User: The target is an HxlR-family transcriptional regulator from Micrococcales, possibly just one domain of it, and the binder is a nanobody.

Target: MSTYGQFCGVARALDVVGERWTLLLVRELLVAPRRFTDLRDGLPGIAPNLLSRRLTALQDAGVVERRLADRGTVYALTPWGEELRGVVRELVRWAARSMAGGPAPDDAFHPEWLVVAMDALLDDVRTPRPVRVAVHVDGWWGTLDAGPDGVRVATGRPDDRPVDATVSAPGPLLLGVASGAVPFASLATAGLVSGDADAAQAVLAAHV

Starting nanobody: EVQLVESGGGLVQAGGSLRLSCVASGITIENSVLAWYRQPPGNERDWVATIYYGSTTYADSVKGRFTVSRDNAKNTLYLQMNSLEPEDTATYYCWDALREIWGQGTLVTVSS

The predicted pose of the binder on its target:
């Protein structure tokens, strides 16, 4: 791995994660441990040999580890690698204004990317009482659990506990609302919110 | 003046197809959140489908039978309705959720 040769936190971080694809690979692993083929599918356009080299470099750096799972080898973040969650969160927040113009025609969107995106975009959201919002995007389910301490984002169908609202929306639109680029009313009046629309708004668009 | 104008409604037999159009004037629809609604006779307005850029979502009752699309060059939203059933009988409205404007509606009657 190339280095900048600089005693600087930014330079040291970039020596580890500054290569193309590397932070996107971290994004994928922040969602869940993944097999090689799952990582490739989550990184549209990456060449397999490049993916292999990036994974090897992250393993050598102590950011990623291989684990044996029921379906073979998976890659996962080490505890130190998990600390990159904060870095990825700040990248999402910093880039949000550049995304205000909506998706380009050929942009890929995978619903699993909402786990990282919602975690970042809703980080400052607080509700005085517990609020639970289910989100459904192209067959993918997520759950937003908000309260006085913040919002927790999880993958999966809501369990048997009640939800206050369900938002069933195209992924780019949900992202636009969470980032403030699109008004929440556009979800509600376009038939995409069921249940308590005020609760959904309190979680997804607290500042708009 | 800002308007949404629906057309293409009419009488069709069950199993048939219709294509509805919604032409926008005074605004550009490319960046909007656009929806189709329908109001069956004597009933409330029901959501049908929503489109945002290239992404769509549909009510369960129409999924697989209806397709929403748009032509940005013509500033037009479309609803292709296939395998029509008598329960699809309604006045169909387009809705621009970003600008909060309705069209005037176009009547679709599906006979058994």
């Amino acid at each position: 791995m190339s280095t900048y040769g600089q005693f600087c936190g930014v330079a040291r971080a970039l020596d580890v994660v500054g290569e193309r694809w590397t932070l996107l690979l971290v994004r994928e692993l922040l969602v869940a441990p993944r097999r090689f083929t799952d990582l490739r599918d989550g990184l549209p356009g990456i060449a397999p040999n490049l993916l292999s080299r990036r994974l090897t470099a992250l393993q050598d750096a102590g950011v990623v580890e291989r684990r044996l799972a029921d379906r073979g080898t998976v890659y996962a973040l080490t505890p130190w690698g998990e600390e990159l969650r904060g870095v990825v969160r700040e990248l999402v927040r910093w880039a949000a204004r550049s995304m205000a113009g909506g998706p380009a025609p050929d942009d890929a969107f995978h619903p699993e990317w909402l786990v990282v995106a919602m975690d970042a975009l809703l980080d400052d959201v607080r509700t005085p009482r517990p609020v639970r919002v289910a989100v459904h995007v192209d067959g993918w389910w997520g759950t937003l659990d908000a309260g006085p301490d913040g919002v927790r984002v999880a993958t999966g169908r809501p369990d048997d506990r009640p939800v206050d609202a369900t938002v069933s929306a195209p992924g780019p639109l949900l992202l636009g609302v969470a980032s403030g680029a699109v008004p929440f009313a556009s979800l509600a009046t376009a038939g995409l919110v069921s249940g308590d629309a005020d609760a959904a708004q309190a979680v997804l668009a607290a500042h708009v | 003046e800002v308007q949404l104008v629906e057309s293409g409604g009419g009488l069709v037999q069950a199993g048939g197809s219709l294509r509805l159009s919604c032409v926008a004037s005074g605004i550009t629809i490319e960046n909007s959140v656009l929806a189709w609604y329908r109001q069956p006779p004597g009933n409330e307005r029901d959501w049908v489908a929503t489109i945002y850029y290239g992404s769509t979502t549909y009510a369960d009752s129409v999924k697989g039978r209806f397709t929403v699309s748009r032509d940005n060059a013509k500033n037009t939203l479309y609803l292709q309705m296939n395998s029509l059933e008598p329960e699809d009988t309604a006045t169909y409205y387009c809705w621009d959720a970003l600008r909060e404007i309705w069209g005037q509606g176009t009547l679709v009657t599906v006979s058994s």

Where is the site?

Reply: It centers on the target's helical residues P172, L173, S186 and T189 and loop residues P170, V182, P183 and A190 to L192, along with G101 and P103. Numbering is sequential along each chain, with no antibody scheme. Every structure and outcome here is computed, and none is measured.

User: The starting nanobody is the running best. What does L to A at position 98, in its CDR3, do?

Reply: L98 rests against target P183. The design underperforms badly in silico and has no reliable pose. Alanine is probably too short to cover the proline ring.

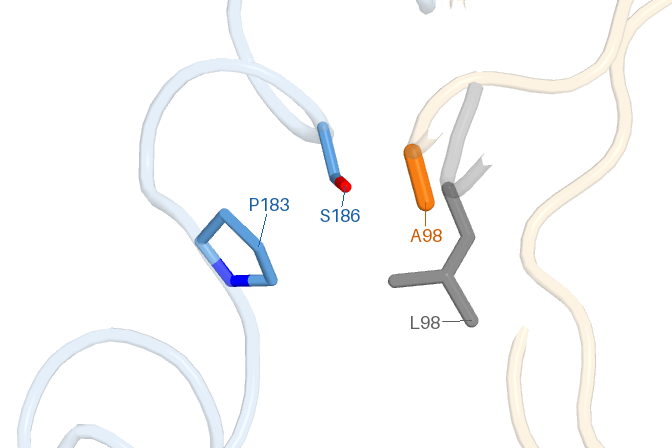
L to A at position 98 beside target P183 and S186, with the old side chain gray, the new one orange and target residues blue. The close-ups each come from a single predicted structure, whose polar contacts are dashed; only those that persist from model to model count as bonds in the text.

User: What about V to L at position 33, in CDR1?

Reply: V33 sits against target L173 and S186. The substitution is predicted to be very damaging, leaving the placement uncertain. Leucine is also hydrophobic, but its extra length may crowd this spot.

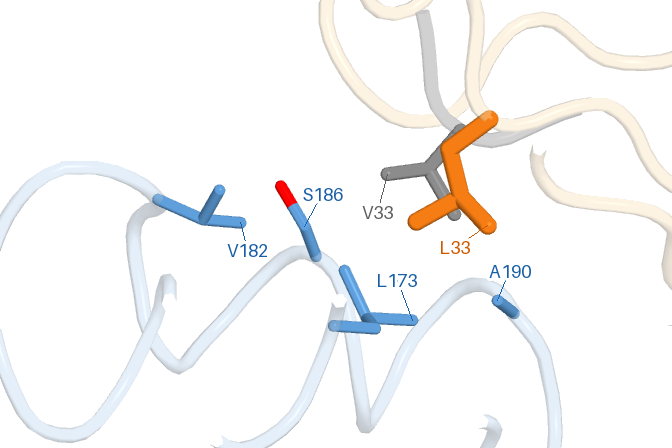
V to L at position 33, with target L173, V182, S186 and A190.

User: And Y to P at position 52, in CDR2?

Reply: Y52 lies on a hydrophobic patch of the target, formed by P172, L173 and V182. Proline is predicted to be severely harmful, and no clear binding mode emerges. It removes the aromatic ring and constrains the backbone, either of which could matter.

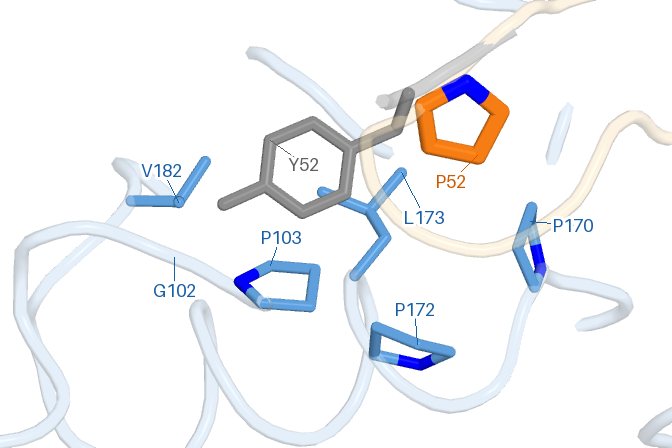
Y to P at position 52, with target P172, L173 and V182.

User: Suppose Y to H at position 52 comes with S to A at position 55.

Reply: Y52 covers that patch, while S55, also in CDR2, touches target P170. Together they underperform by a wide margin in silico, without a dependable pose. Histidine may be too small and polar, though this pair cannot separate the effects.

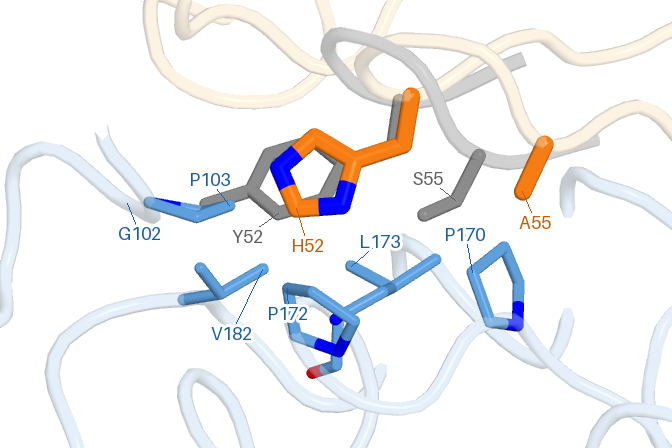
Y to H at position 52 and S to A at position 55, with target P170, P172 and L173.

User: How does Y to W at position 53 fare?

Reply: Y53, in CDR2, hydrogen-bonds to the backbone of target G101 and leans on G102 and P103. The prediction is strongly damaging, with the complex left unresolved. Tryptophan is bulkier and lacks the hydroxyl, so it may fit that loop poorly.

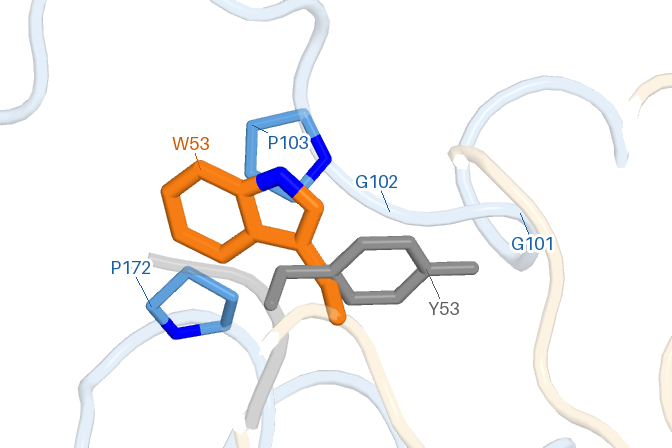
Y to W at position 53, with target G101, G102 and P103.

User: What happens with T to P at position 50?

Reply: This CDR2 threonine hydrogen-bonds to the backbone of target A190 and contacts A190 and L192. The design falls far behind in silico and gets no trustworthy placement. Proline cannot donate a hydrogen bond and may also distort the nanobody's strand.

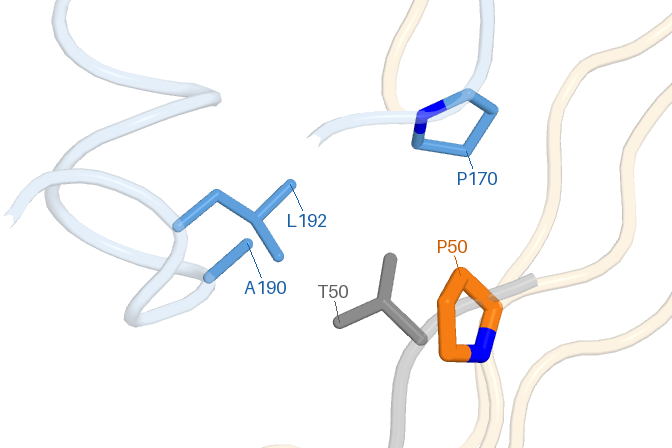
T to P at position 50, with target P170, A190 and L192.

User: And A to M at position 97, in CDR3?

Reply: A97 nestles against target S186. Methionine is predicted to be highly harmful, and the pose becomes uncertain. There is probably too little room beside the target's helix for a long side chain.

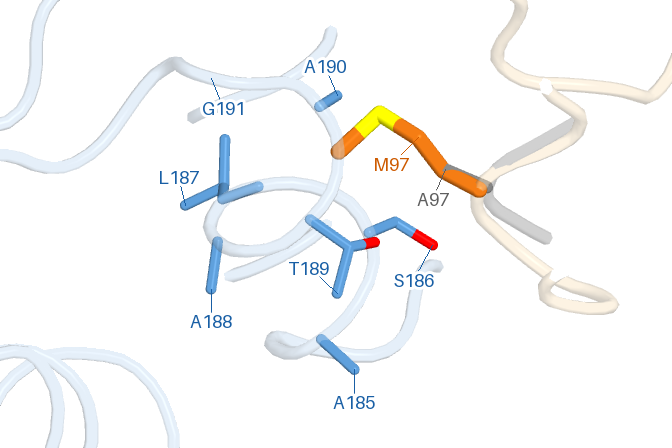
A to M at position 97, with target S186, T189 and A190.

User: What does Y to F at position 52 do?

Reply: It keeps the ring that meets target P172, L173 and V182 and drops the hydroxyl. The design underperforms heavily in silico, with no convincing pose. The contacts don't explain this, since they show no hydrogen bond from Y52 to the target.

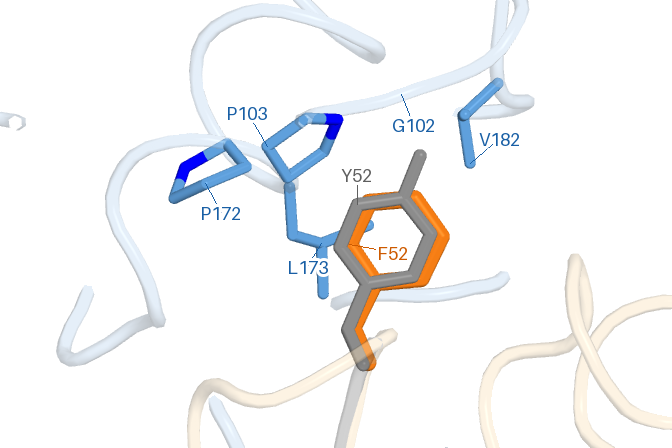
Y to F at position 52, with target P172, L173 and V182.

User: And Y to W at position 52?

Reply: A larger ring system replaces the tyrosine on the same patch. This is predicted to be very damaging, again without a settled arrangement. The position seems to need more than just an aromatic ring.

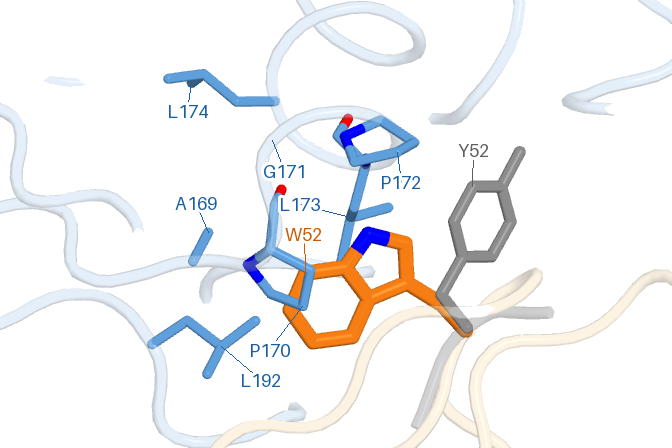
Y to W at position 52, with target P170, P172 and L173.

User: What about Y to H at position 52 by itself?

Reply: The tyrosine on that patch goes, while the nanobody's S55 stays. The result is predicted to be seriously harmful, and no pose is credible. Histidine therefore suffices for a large loss, perhaps because the fit depends on tyrosine's particular shape and polarity.

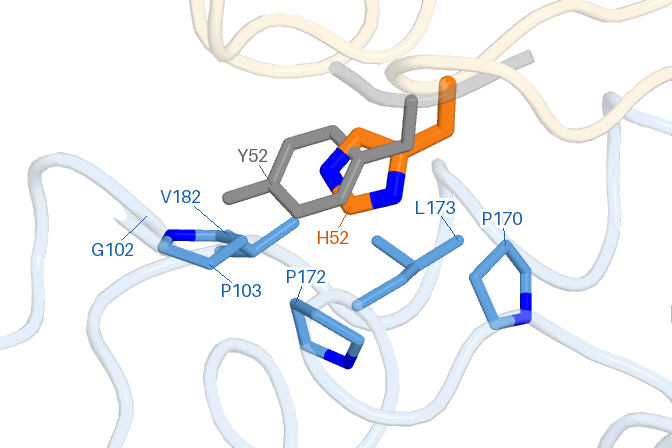
Y to H at position 52, with target P172, L173 and V182.

User: How does Y to S at position 53 compare?

Reply: Y53 reaches the target loop from G101 to P103. Serine greatly underperforms in silico, leaving the binding mode unclear. It keeps a hydroxyl but probably cannot reach as far, and it has no ring to lay on the proline.

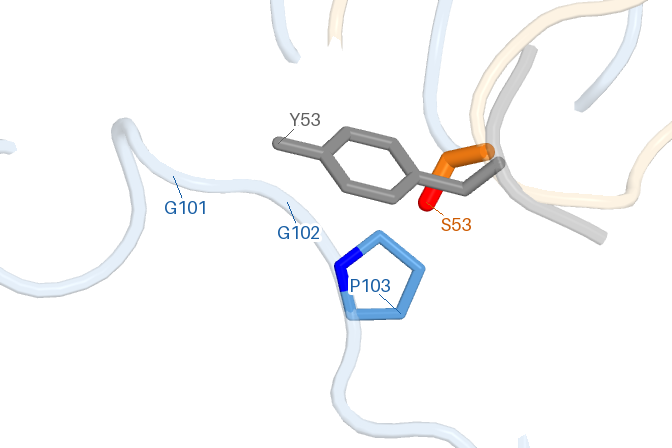
Y to S at position 53, with target G101, G102 and P103.

User: Take S to R at position 55 with A to I at position 97.

Reply: S55 touches target P170, and A97 touches target S186. The combination is predicted to be extremely damaging and yields no reliable complex. Isoleucine might crowd the helix, or arginine might suit the nonpolar proline poorly, but neither is isolated.

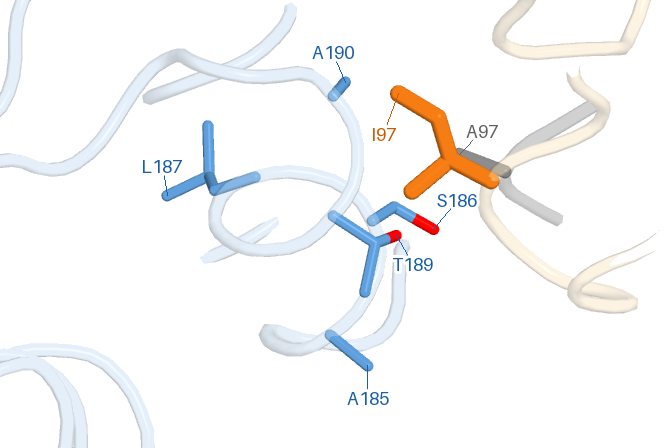
A to I at position 97, with target A185, S186 and T189.

User: What about E to G at position 30 with L to F at position 98?

Reply: E30, in CDR1, has no consistent target contact, while L98 meets target P183. The pair underperforms in silico, and its pose is uncertain. Glycine could loosen CDR1 or the ring could fit awkwardly, and the cause stays open.

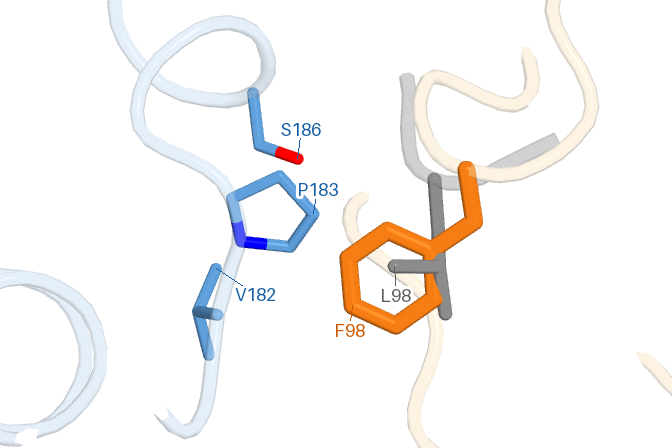
L to F at position 98, with target V182, P183 and S186.

User: And S to F at position 55 with L to M at position 98?

Reply: The old residues touch target P170 and P183, respectively. This design is predicted to be advantageous and replaces the start as the running best. F55 spreads across target P103, F109, P170 and P172, while M98 only grazes target A181, P183 and S186. An aromatic ring suits such a proline-rich surface, but neither substitution can be credited alone.

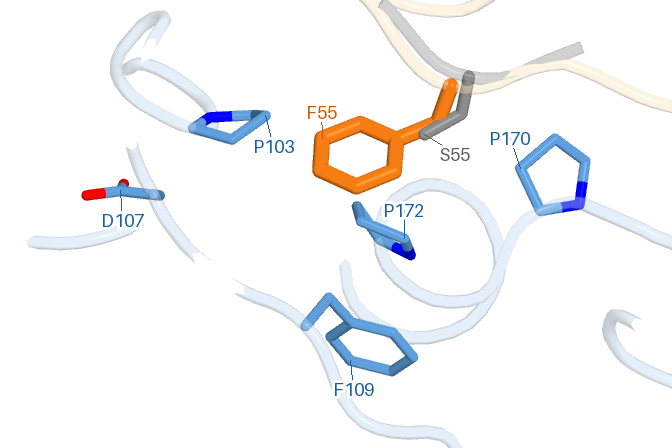
S to F at position 55, with target P103, F109, P170 and P172.

User: From there, what does M to F at position 98 do?

Reply: M98 lightly brushes target A181, P183 and S186. Phenylalanine is predicted to be harmful, so methionine stays. F98 does press on target V182, P183 and S186, showing that firmer contact need not help. A flexible chain may settle here more easily than a rigid ring.

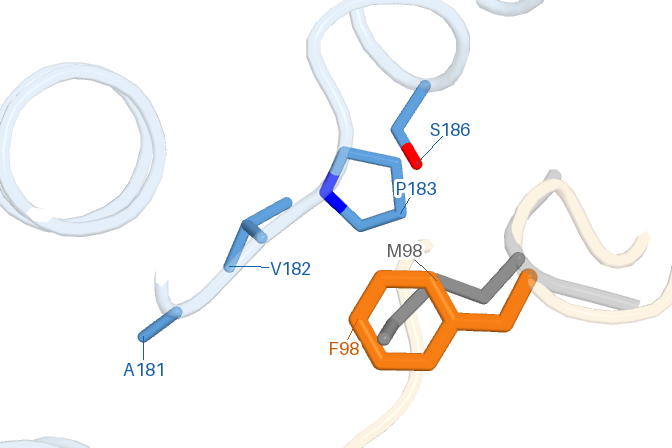
M to F at position 98, with target V182, P183 and S186.

User: How does V to L at position 33 behave in this running best?

Reply: V33 still contacts target L173 and S186. The design underperforms in silico, so valine remains. L33 keeps those partners and adds target A190. Elsewhere, the nanobody's Y37 gains contact with target T189, F55 reaches target L192, and A97's backbone hydrogen-bonds to target S186. However, Y37 loses its bond to the backbone of target G191, and the nanobody's W47 and T50 leave target L192. The extra bulk may push its neighbors out of position.

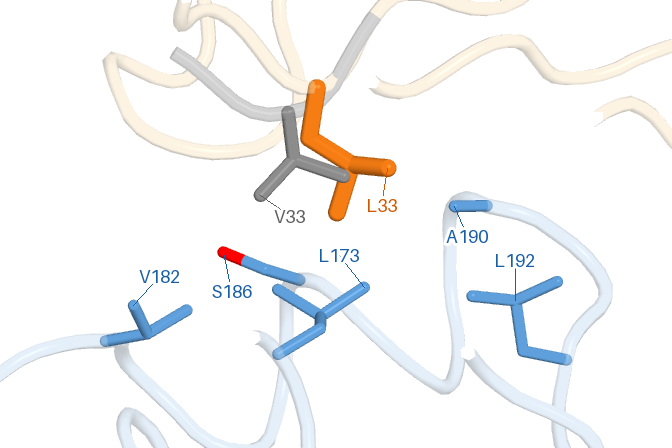
V to L at position 33, with target L173, S186, A190 and L192.

User: What about T to K at position 57, in CDR2?

Reply: In the running best, T57 touches target P170. Lysine outperforms it in silico, and this design becomes the running best. K57 hydrogen-bonds to the backbone of target G191 and lies along L192, plausibly because its long chain offers both a nonpolar stem and a donor tip.

The pose also shifts. The nanobody's Y52 trades target P172 for P170, F55 gains target L192, and M98 gains target V182. Framework Y37 loses its bond to target G191, and W47 leaves target L192. The leucine design also lost those framework contacts, so they alone do not decide the outcome.

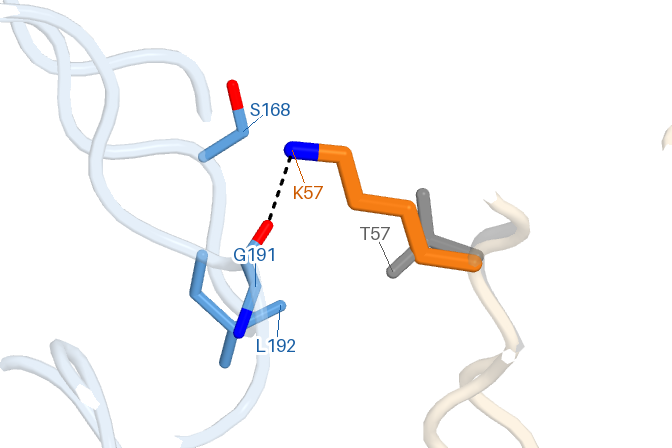
T to K at position 57, with target S168, G191 and L192.

User: And A to T at position 97?

Reply: A97 still sits against target S186. Threonine is predicted to be helpful and joins the running best. T97 keeps that contact and adds a hydrogen bond to the serine, although the nanobody's W95 loses its bond to the backbone of target T189. Threonine seems compact enough to fit while supplying a polar partner.

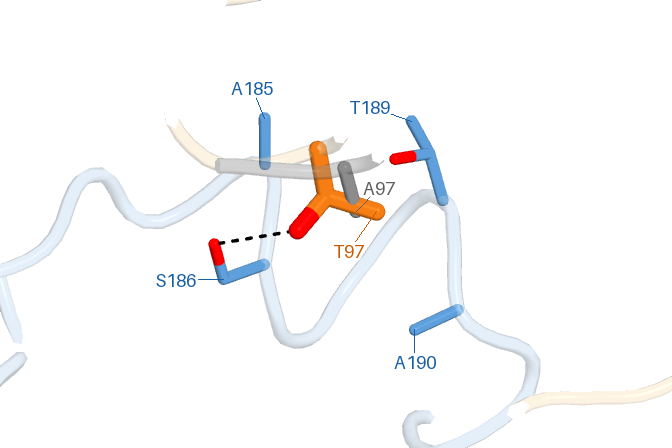
A to T at position 97, with target A185, S186, T189 and A190.

User: Which design is best overall?

Reply: The one carrying F55, K57, T97 and M98. It far outperforms the start in silico, and its interface is predicted with confidence.

Final nanobody: EVQLVESGGGLVQAGGSLRLSCVASGITIENSVLAWYRQPPGNERDWVATIYYGFTKYADSVKGRFTVSRDNAKNTLYLQMNSLEPEDTATYYCWDTMREIWGQGTLVTVSS

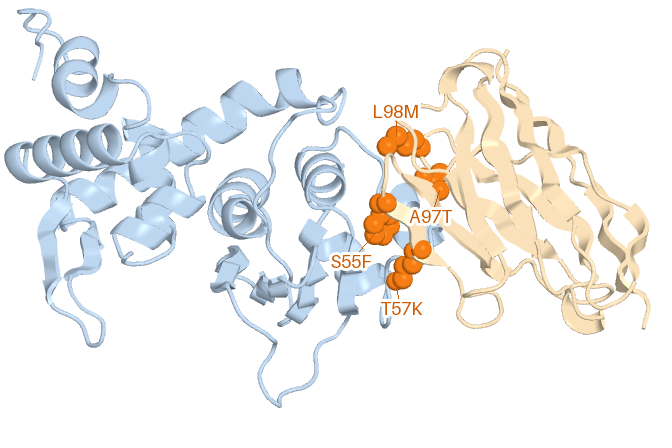
The final complex, with the target pale blue, the nanobody pale orange and side chains that differ from the start as orange spheres.

User: What does this target want from a binder?

Reply: The predictions favor hydrogen bonds along the target's S186 to G191 stretch. The nanobody's T97 bonds to target S186, Y37 and W95 to target T189, W47 and T50 to target A190, and K57 to target G191, mostly through the target's backbone. The roles of Y37, W47 and W95 rest on contacts alone, as no design changes them.

Nonpolar packing completes the modelled interface: compact V33 on target L173, Y52 on target P170 and L173, Y53 on target P103, F55 on target P170 and L192, and flexible M98 on target V182 and P183. F55 and M98 are supported as a pair.

The predictions favor keeping both CDR2 tyrosines, even over other aromatics. They argue against leucine at nanobody position 33, proline at 50, a long side chain such as methionine at 97, and alanine or phenylalanine at 98.